Client: How does a binder grip a surface where greasy side chains lie among charged ones? My target is the Asp23/Gls24 family envelope stress response protein from Mycoplasmopsis gallinacea, or possibly one domain of it.

The target sequence is: MNSITISNNKILTYVVEESALFDAINIAIKQIKYVRLIGEPRLSFDDSKSNLQIYLSIKINTKNEGIDSFDVLKEVVSSVEKACSFLIDQKPINVQVVVLDNN

The starting nanobody is: QVQLVESGGGSVQAGGSLRLSCAASGYTSSDYVIAWFRQAPGKGDERVAVILVDLGLTNYADSVKGRFTISQDNAKNTVYLQMNSLKPEDTALYYCASASGPLRNQRYDNWGQGTQVTVSS

Computed backbone of the complex, before any changes:
Amino acid sequence: MNSITISNNKILTYVVEESALFDAINIAIKQIKYVRLIGEPRLSFDDSKSNLQIYLSIKINTKNEGIDSFDVLKEVVSSVEKACSFLIDQKPINVQVVVLDNN
Amino acid sequence: QVQLVESGGGSVQAGGSLRLSCAASGYTSSDYVIAWFRQAPGKGDERVAVILVDLGLTNYADSVKGRFTISQDNAKNTVYLQMNSLKPEDTALYYCASASGPLRNQRYDNWGQGTQVTVSS
Repeated sequence: MNSITISNNKILTYVVEESALFDAINIAIKQIKYVRLIGEPRLSFDDSKSNLQIYLSIKINTKNEGIDSFDVLKEVVSSVEKACSFLIDQKPINVQVVVLDNN
Repeated sequence: QVQLVESGGGSVQAGGSLRLSCAASGYTSSDYVIAWFRQAPGKGDERVAVILVDLGLTNYADSVKGRFTISQDNAKNTVYLQMNSLKPEDTALYYCASASGPLRNQRYDNWGQGTQVTVSS
């Protein structure tokens, strides 16, 4: 079981389980129209556990409604960053997204 | 300016329930975080529950998971902490804190005064 220990400036310390991050990512993506998460997110931490990398595979289908898929992608990144920042206190958080071809 | 007012504390027997309220005023946006902290005698502060109001995401300390529930009233800028199956070790000063948007370095911008919860054997 992987977890992230979060400390503020002095004495406040708490632990965030990897499953909580997975849940937050799923909730954030589920609220975005035209996008589907494929498989599970993958999380990676650097040597000091100070940087969180998040790897996602998604499919975007705007159904020819005049919606720019790049704007949808930006929303995915922004929402996932927001959800994960809510659980952990640290920047940087980097979200890397693979957009899978729907055809 | 944002102000936070807690209520609902009191004394209860072990196994009992209490519901705390944190009324927030002064926010103009739904993109904020409200958290409940507690400070027991001789211990540091512990964040027991937190909610990101925009997405409705919640998280809990392991010590209270399954027993405490954080929620919000959509109409009132009020966040609740429902505390069930209370134990003597839950005795503490409970207080809420808020931050605009997602947390950055665990910086909460506003803090309430707190409400005492006492759980007797």

Consultant: It has to cover the nonpolar parts while leaving the charges with partners or water. All structures and outcomes here come from prediction, and none has been checked by experiment. Numbering is sequential along each chain, with no antibody scheme. Mutations are always in the nanobody, mainly in its binding loops, the CDRs, and each step builds on and is compared with the best design so far.

Client: Step 1 makes Asp54→Glu in CDR2, with Pro102→Val and Gln106→Arg in CDR3. What happens?

Consultant: The starting design has no reliable placement on the target, so the old residues have no assignable contacts. The variant ranks worse and is equally hard to place, which leaves the cause open.

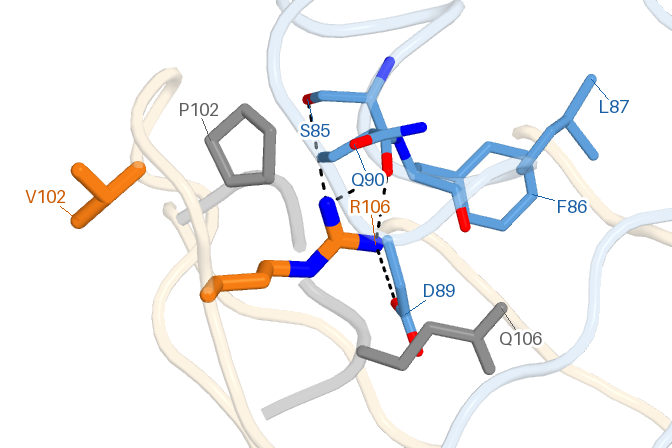
Gln106→Arg and Pro102→Val near target Ser85, Phe86 and Asp89, with the old binder laid onto the new pose, old side chains gray, new ones orange and target residues blue. These views use one predicted model apiece and draw its polar contacts as dashes; the text follows the consensus of the predictions, so the two can differ.

Client: Step 2 changes CDR2 with Leu52→Phe, Leu55→Asp and Leu57→Val.

Consultant: None of these leucines has an established partner yet. The modelled interface deteriorates, and docking stays uncertain. Trading a leucine for a charge makes the loop less greasy, but no contacts tie the result to that.

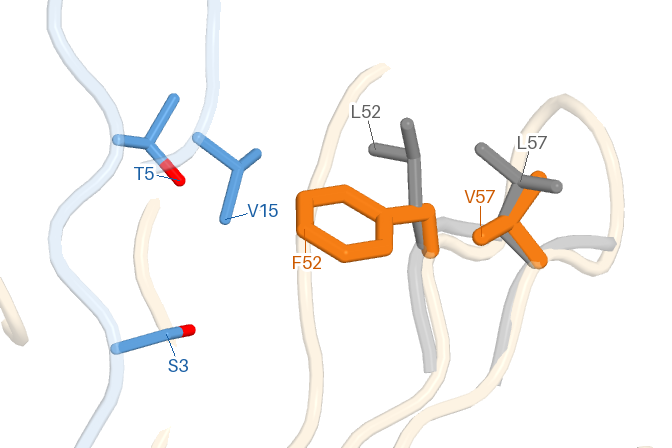
Leu52→Phe and Leu57→Val near target Ser3, Thr5 and Val15, with the old binder laid onto the new pose.

Client: Step 3 has Asp54→Thr in CDR2, plus Pro102→Lys and Asn105→Gly in CDR3.

Consultant: With no known contacts to give up, this scores below the start. No dependable pose emerges. Losing proline and gaining glycine could loosen CDR3, though that is only an inference.

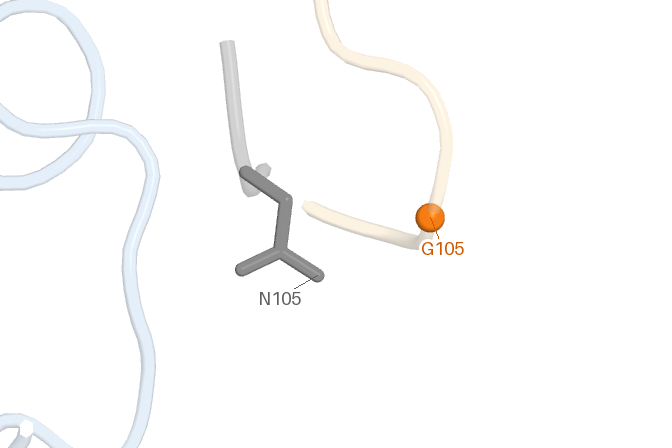
Asn105→Gly, with the old binder laid onto the new pose and no target residue close enough to draw.

Client: What about aromatic rings in CDR2? Step 4 is Val50→Trp, Leu55→Tyr and Thr58→Trp.

Consultant: What the old side chains touch is unknown, and the result is a predicted loss. Large rings offer surface to bury, but these bring no settled fit.

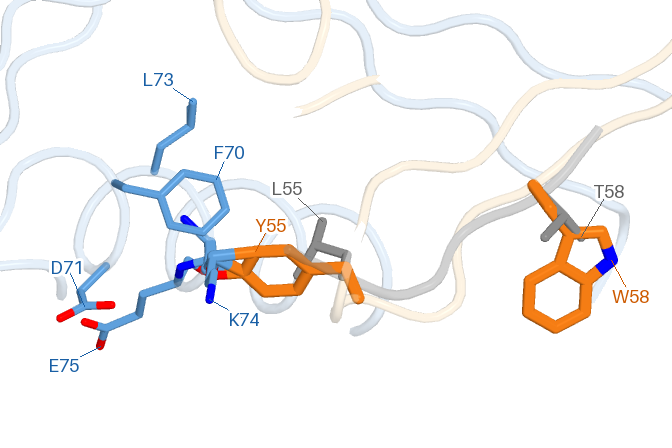
Leu55→Tyr and Thr58→Trp near target Phe70, Leu73 and Lys74, with the old binder laid onto the new pose.

Client: Step 5 combines Leu57→Phe in CDR2 with Leu103→Ala and Asn105→Trp in CDR3.

Consultant: These positions also lack defined partners, and the set is expected to hurt. Bulk shifts around both loops, and the pose is too doubtful to show which change matters.

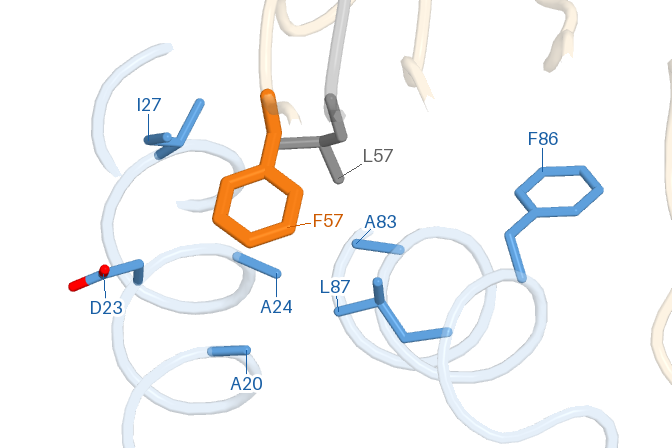
Leu57→Phe near target Ala24, Ile27, Ala83 and Phe86.

Client: And step 6, with Leu55→Phe and Thr58→Val in CDR2 and Asn105→Tyr in CDR3?

Consultant: Starting from residues with no mapped contacts, it ranks worse. Each replacement adds nonpolar surface, yet the nanobody still finds no clear seat.

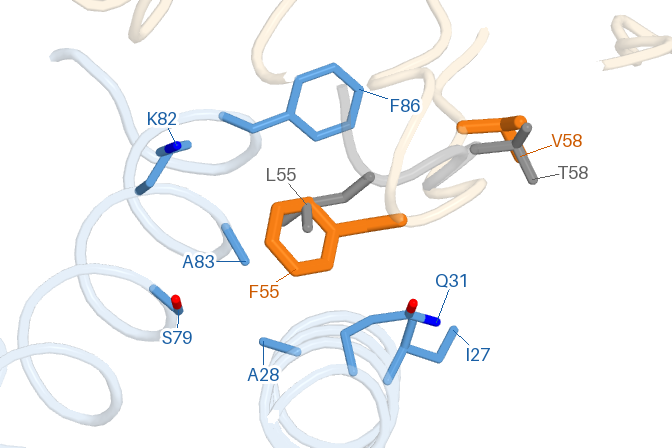
Leu55→Phe and Thr58→Val near target Ala28, Gln31, Ala83 and Phe86.

Client: Step 7 brings Leu55→Ile in CDR2, with Pro102→Ser and Arg104→Lys in CDR3.

Consultant: The originals cannot be placed against the target, and the variant scores below them. Isoleucine keeps the greasiness and lysine the charge, but shape and backbone freedom change. There are no trustworthy contacts to explain the drop.

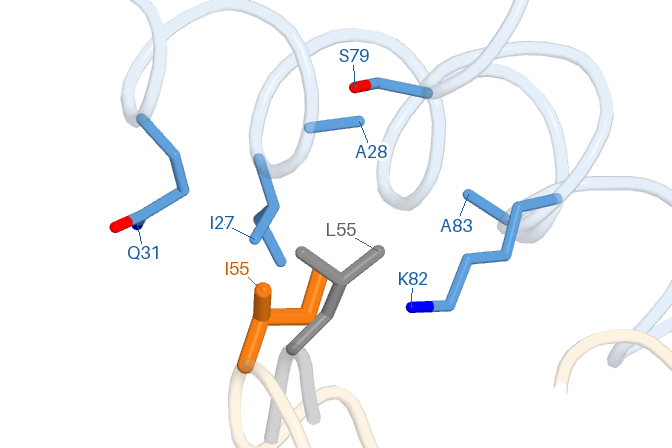
Leu55→Ile near target Ala28, Gln31, Lys82 and Ala83.

Client: Step 8 puts Leu52→Phe, Leu55→Phe and Leu57→Glu into CDR2.

Consultant: The leucines' partners remain undefined. This is a predicted loss, with the docking unresolved, so the rings cannot be judged apart from the new acid.

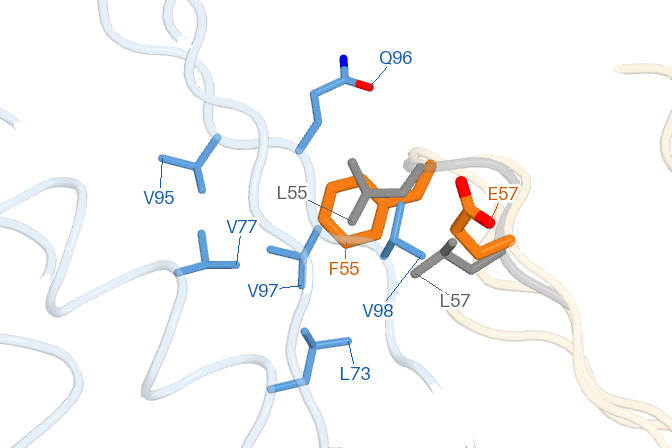
Leu55→Phe and Leu57→Glu near target Leu73, Val77 and Val97, with the old binder laid onto the new pose.

Client: Step 9 takes Asp31→Leu in CDR1, along with Pro102→Val and Asn105→Arg in CDR3.

Consultant: No contacts are established for the old residues. The modelled interface deteriorates and has no firm geometry. This and each earlier variant lacking Pro102 rank worse, though always with other mutations present.

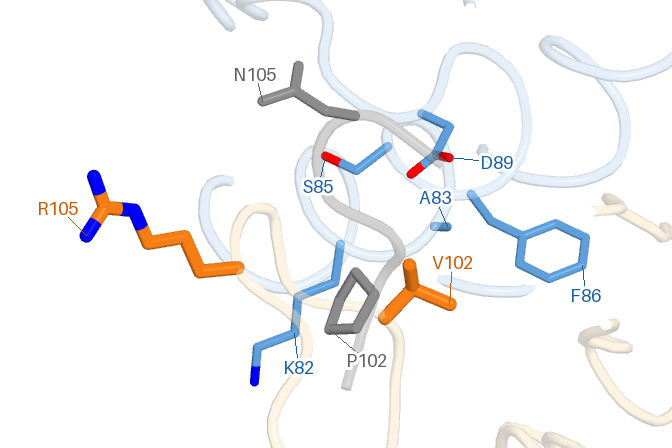
Pro102→Val and Asn105→Arg near target Lys82, Ser85, Phe86 and Asp89.

Client: Step 10 is Val50→Phe and Leu57→Val in CDR2, with Gln106→Thr in CDR3.

Consultant: Here too the original contacts are unknown. The combination is expected to hurt, and no credible pose tells us why. The start remains the best design so far.

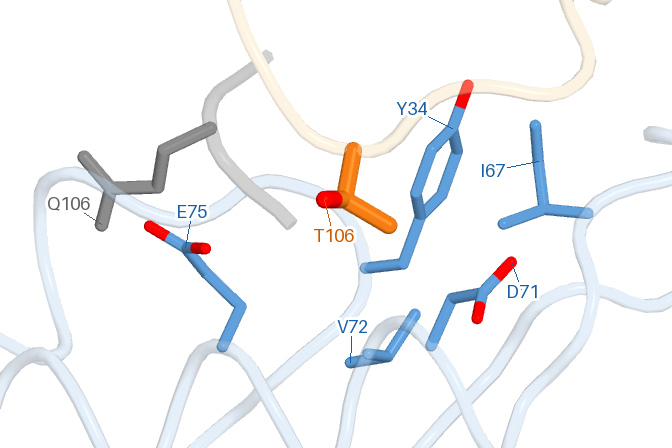
Gln106→Thr near target Tyr34, Asp71 and Glu75, with the old binder laid onto the new pose.

Client: Step 11 makes Ile51→Ser and Asp54→Glu in CDR2, and Arg104→Asn in CDR3.

Consultant: None of the old residues has an assigned partner. The modelled interface improves, the pose becomes well defined, and all three mutations carry forward. Glu54 forms a salt bridge with target Lys82, Ser51 only grazes target Phe86, and Asn104 makes no consistent contact. Glutamate reaches one carbon farther than aspartate, which may suit that lysine. Still, Glu54 was also in step 1, so it cannot take sole credit.

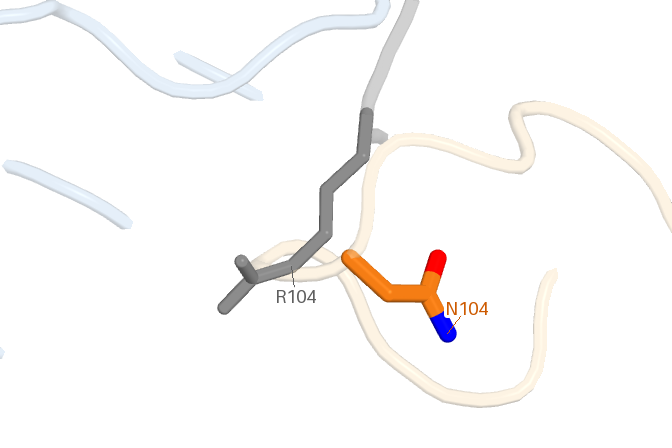
Arg104→Asn, with the old binder laid onto the new pose and no target residue near enough to show.

Client: From that design, step 12 makes Val53→Thr and Leu55→Phe in CDR2, and Asn104→Arg in CDR3.

Consultant: Val53 and Asn104 have no regular partners, while Leu55 rests on target Ala28 and hydrogen bonds through its backbone to target Gln31. The variant ranks far worse, and its placement becomes uncertain. Threonine might disturb the loop's shape, but the mutations cannot be separated here.

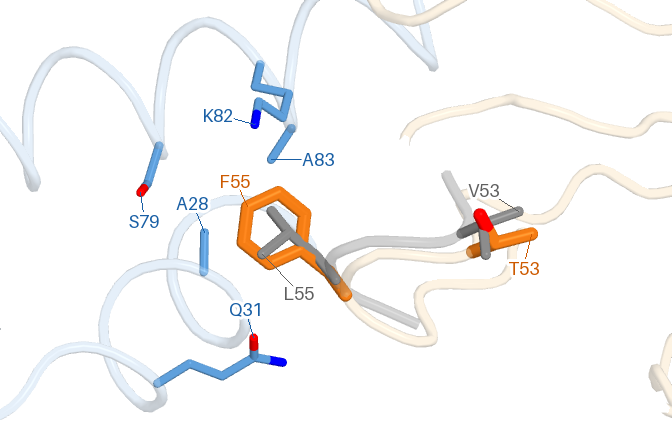
Leu55→Phe and Val53→Thr near target Ala28, Gln31, Lys82 and Ala83.

Client: Step 13 pairs Leu55→Phe and Asn104→Arg with Ser100→Lys in CDR3.

Consultant: Of these, only Leu55 consistently meets the target, at Ala28 and Gln31. The result scores below the best design so far, without a reliable pose. The shared mutations could be responsible, or Thr53 and Lys100 could each do their own harm.

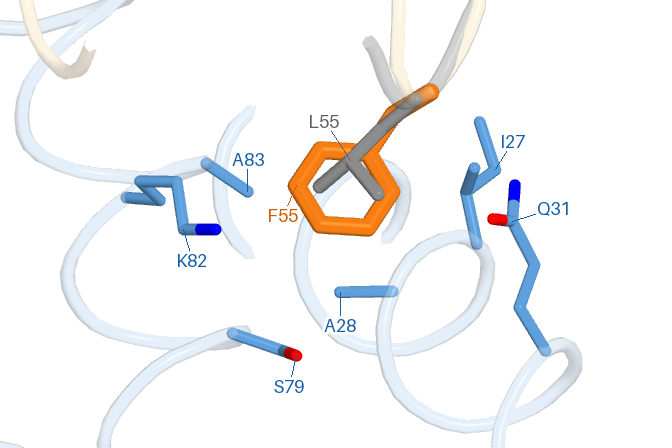
Leu55→Phe near target Ile27, Ala28, Gln31 and Ala83.

Client: Step 14 has Leu55→Tyr in CDR2, with Leu103→His and Arg107→Tyr in CDR3.

Consultant: Leu55 has those same contacts, Leu103 leans on target Glu81, and Arg107 packs and forms a salt bridge with target Asp89. The predicted loss is large, and the defined pose disappears. Tyrosine cannot replace arginine's charge, a plausible cause, although both leucine sites also become more polar.

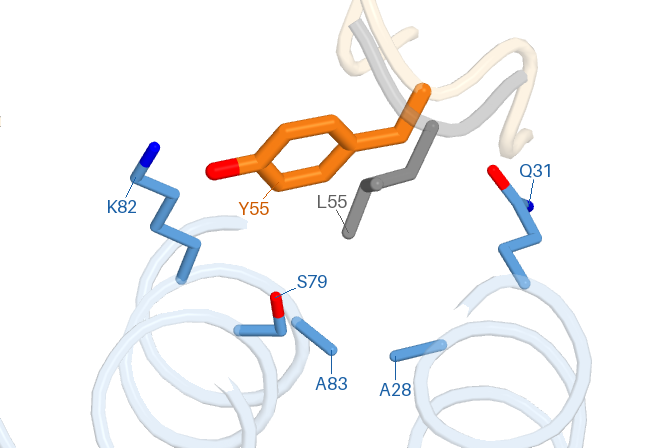
Leu55→Tyr near target Ala28, Gln31, Ser79 and Ala83, with the variant laid onto the earlier design's pose.

Client: Step 15 is Ser51→Ile and Glu54→Asp in CDR2, plus Leu103→Gly in CDR3.

Consultant: Ser51 brushes target Phe86, Glu54 pairs with target Lys82, and Leu103 touches target Glu81. This ranks worse, with doubtful docking. The shorter acid may struggle to reach the lysine, and glycine has no side chain to pack.

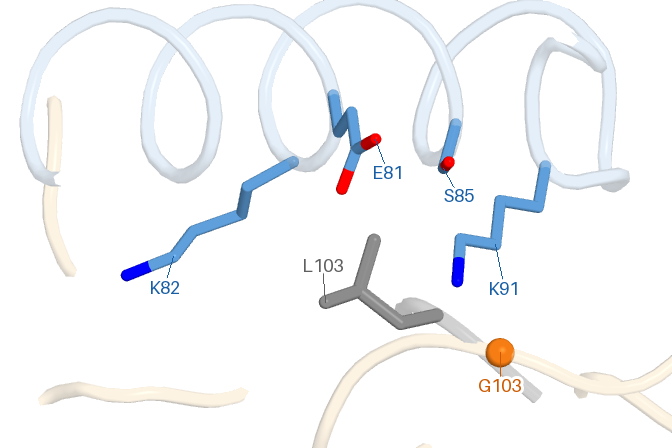
Leu103→Gly near target Glu81, Lys82, Ser85 and Lys91.

Client: Step 16 combines Leu57→Met and Thr58→Asn in CDR2 with Arg107→Tyr in CDR3.

Consultant: Leu57 nestles among target Ala24, Ile27, Ala83 and Phe86. Thr58 skims that phenylalanine, and Arg107 holds target Asp89. The modelled interface deteriorates sharply, leaving no clear pose. Flexible methionine may fit the nonpolar patch less well, and the arginine's charge is gone, as in step 14.

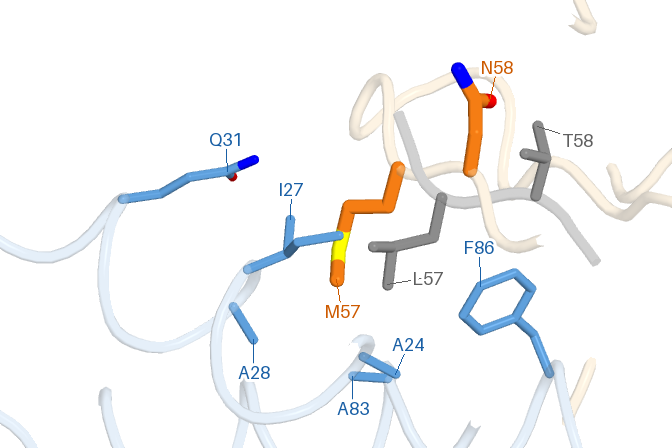
Leu57→Met and Thr58→Asn near target Ala24, Ile27, Ala83 and Phe86.

Client: Step 17 makes Asn59→Leu in CDR2, with Leu103→Tyr and Tyr108→Thr in CDR3.

Consultant: Asn59 lies against target Leu87 and Leu103 against target Glu81, while Tyr108 packs on and hydrogen bonds to target Asp89. The variant scores far below the best design so far and cannot be placed with confidence. Threonine is probably too short to do the tyrosine's job, though either other mutation may contribute.

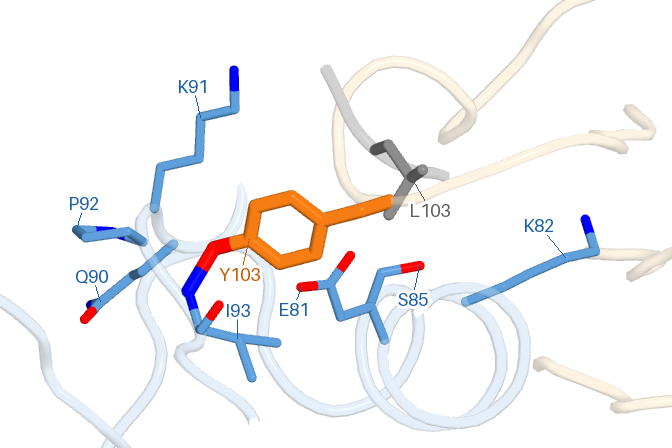
Leu103→Tyr near target Glu81, Ser85, Gln90 and Lys91.

Client: Step 18 has Ser51→Ile and Leu55→Phe in CDR2, with Asn104→Arg in CDR3.

Consultant: Ser51 grazes target Phe86, Leu55 meets target Ala28 and Gln31, and Asn104 has no regular partner. The predicted gain is large, and all three mutations are kept. Phe55 spreads across target Ala28, Gln31, Ser79, Lys82 and Ala83, where the small side chains probably leave room for a ring. Arg104 hydrogen bonds to the backbone of target Phe86 and Leu87, packs on Phe86 and Asp89, and bonds to Asp89 through its own backbone.

The pose also shifts. Glu54 gains a backbone hydrogen bond to target Gln31, Asn59 packs on target Phe86, and Pro102 on target Ser85. The nanobody's framework Arg47 loses its contacts with target Tyr14, Leu87 and Asp89.

Ile51 itself hardly touches the target. Since Phe55 and Arg104 accompany losses in steps 12 and 13, isoleucine may support the loop from within, or Thr53 and Lys100 may have spoiled those variants.

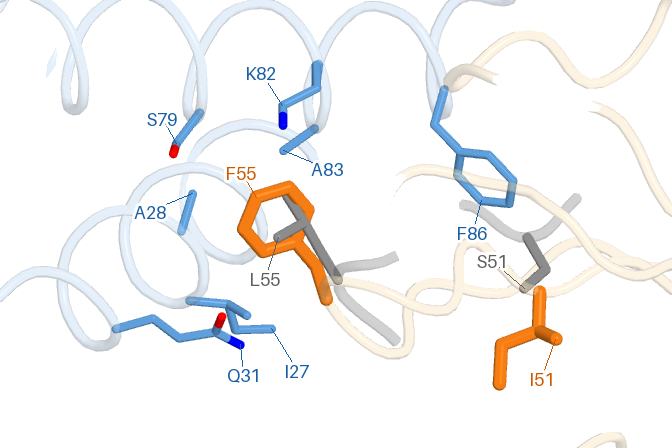
Leu55→Phe and Ser51→Ile near target Ala28, Gln31, Ser79, Lys82, Ala83 and Phe86.

Client: Which design comes out best overall?

Consultant: The one from step 18, which ranks far better than the start and has a confidently predicted interface. With Ile51 and Arg104 restored, its only net mutations are Asp54→Glu and Leu55→Phe.

Its sequence is: QVQLVESGGGSVQAGGSLRLSCAASGYTSSDYVIAWFRQAPGKGDERVAVILVEFGLTNYADSVKGRFTISQDNAKNTVYLQMNSLKPEDTALYYCASASGPLRNQRYDNWGQGTQVTVSS

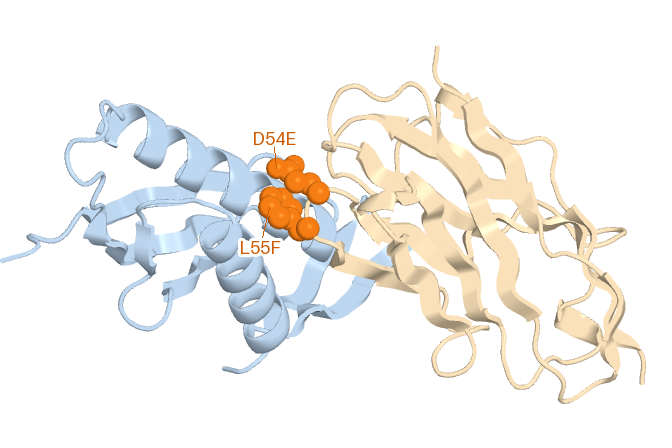
The whole final complex, with the target pale blue, the binder pale orange and side chains that differ from the start as orange spheres.

Client: So what does this target want from a binder?

Consultant: The predictions favor surrounding the target's helical Phe86 with nonpolar side chains, here the nanobody's Val33, Val50, Leu52 and Leu57, helped by Asn59. Leu57 also covers target Ala24 and Ala83. Beside that patch, they favor a phenylalanine at binder position 55 together with a glutamate at 54 that reaches target Lys82. Each appears without the other in poorer variants, so the pair is the lesson.

In CDR3, they favor Pro102 and Leu103 packing around target Ser85 and the following loop, Arg104 donating hydrogen bonds to the backbone at the helix end, and the backbones of Arg104 and Asn105 engaging target Asp89.

They argue against adding bulk indiscriminately, putting acids at binder positions 55 or 57, or replacing Leu57, Pro102, Leu103, Arg107 or Tyr108. Those cautions are tentative, because every step changes several residues at once, and whether any of these designs really binds is unknown.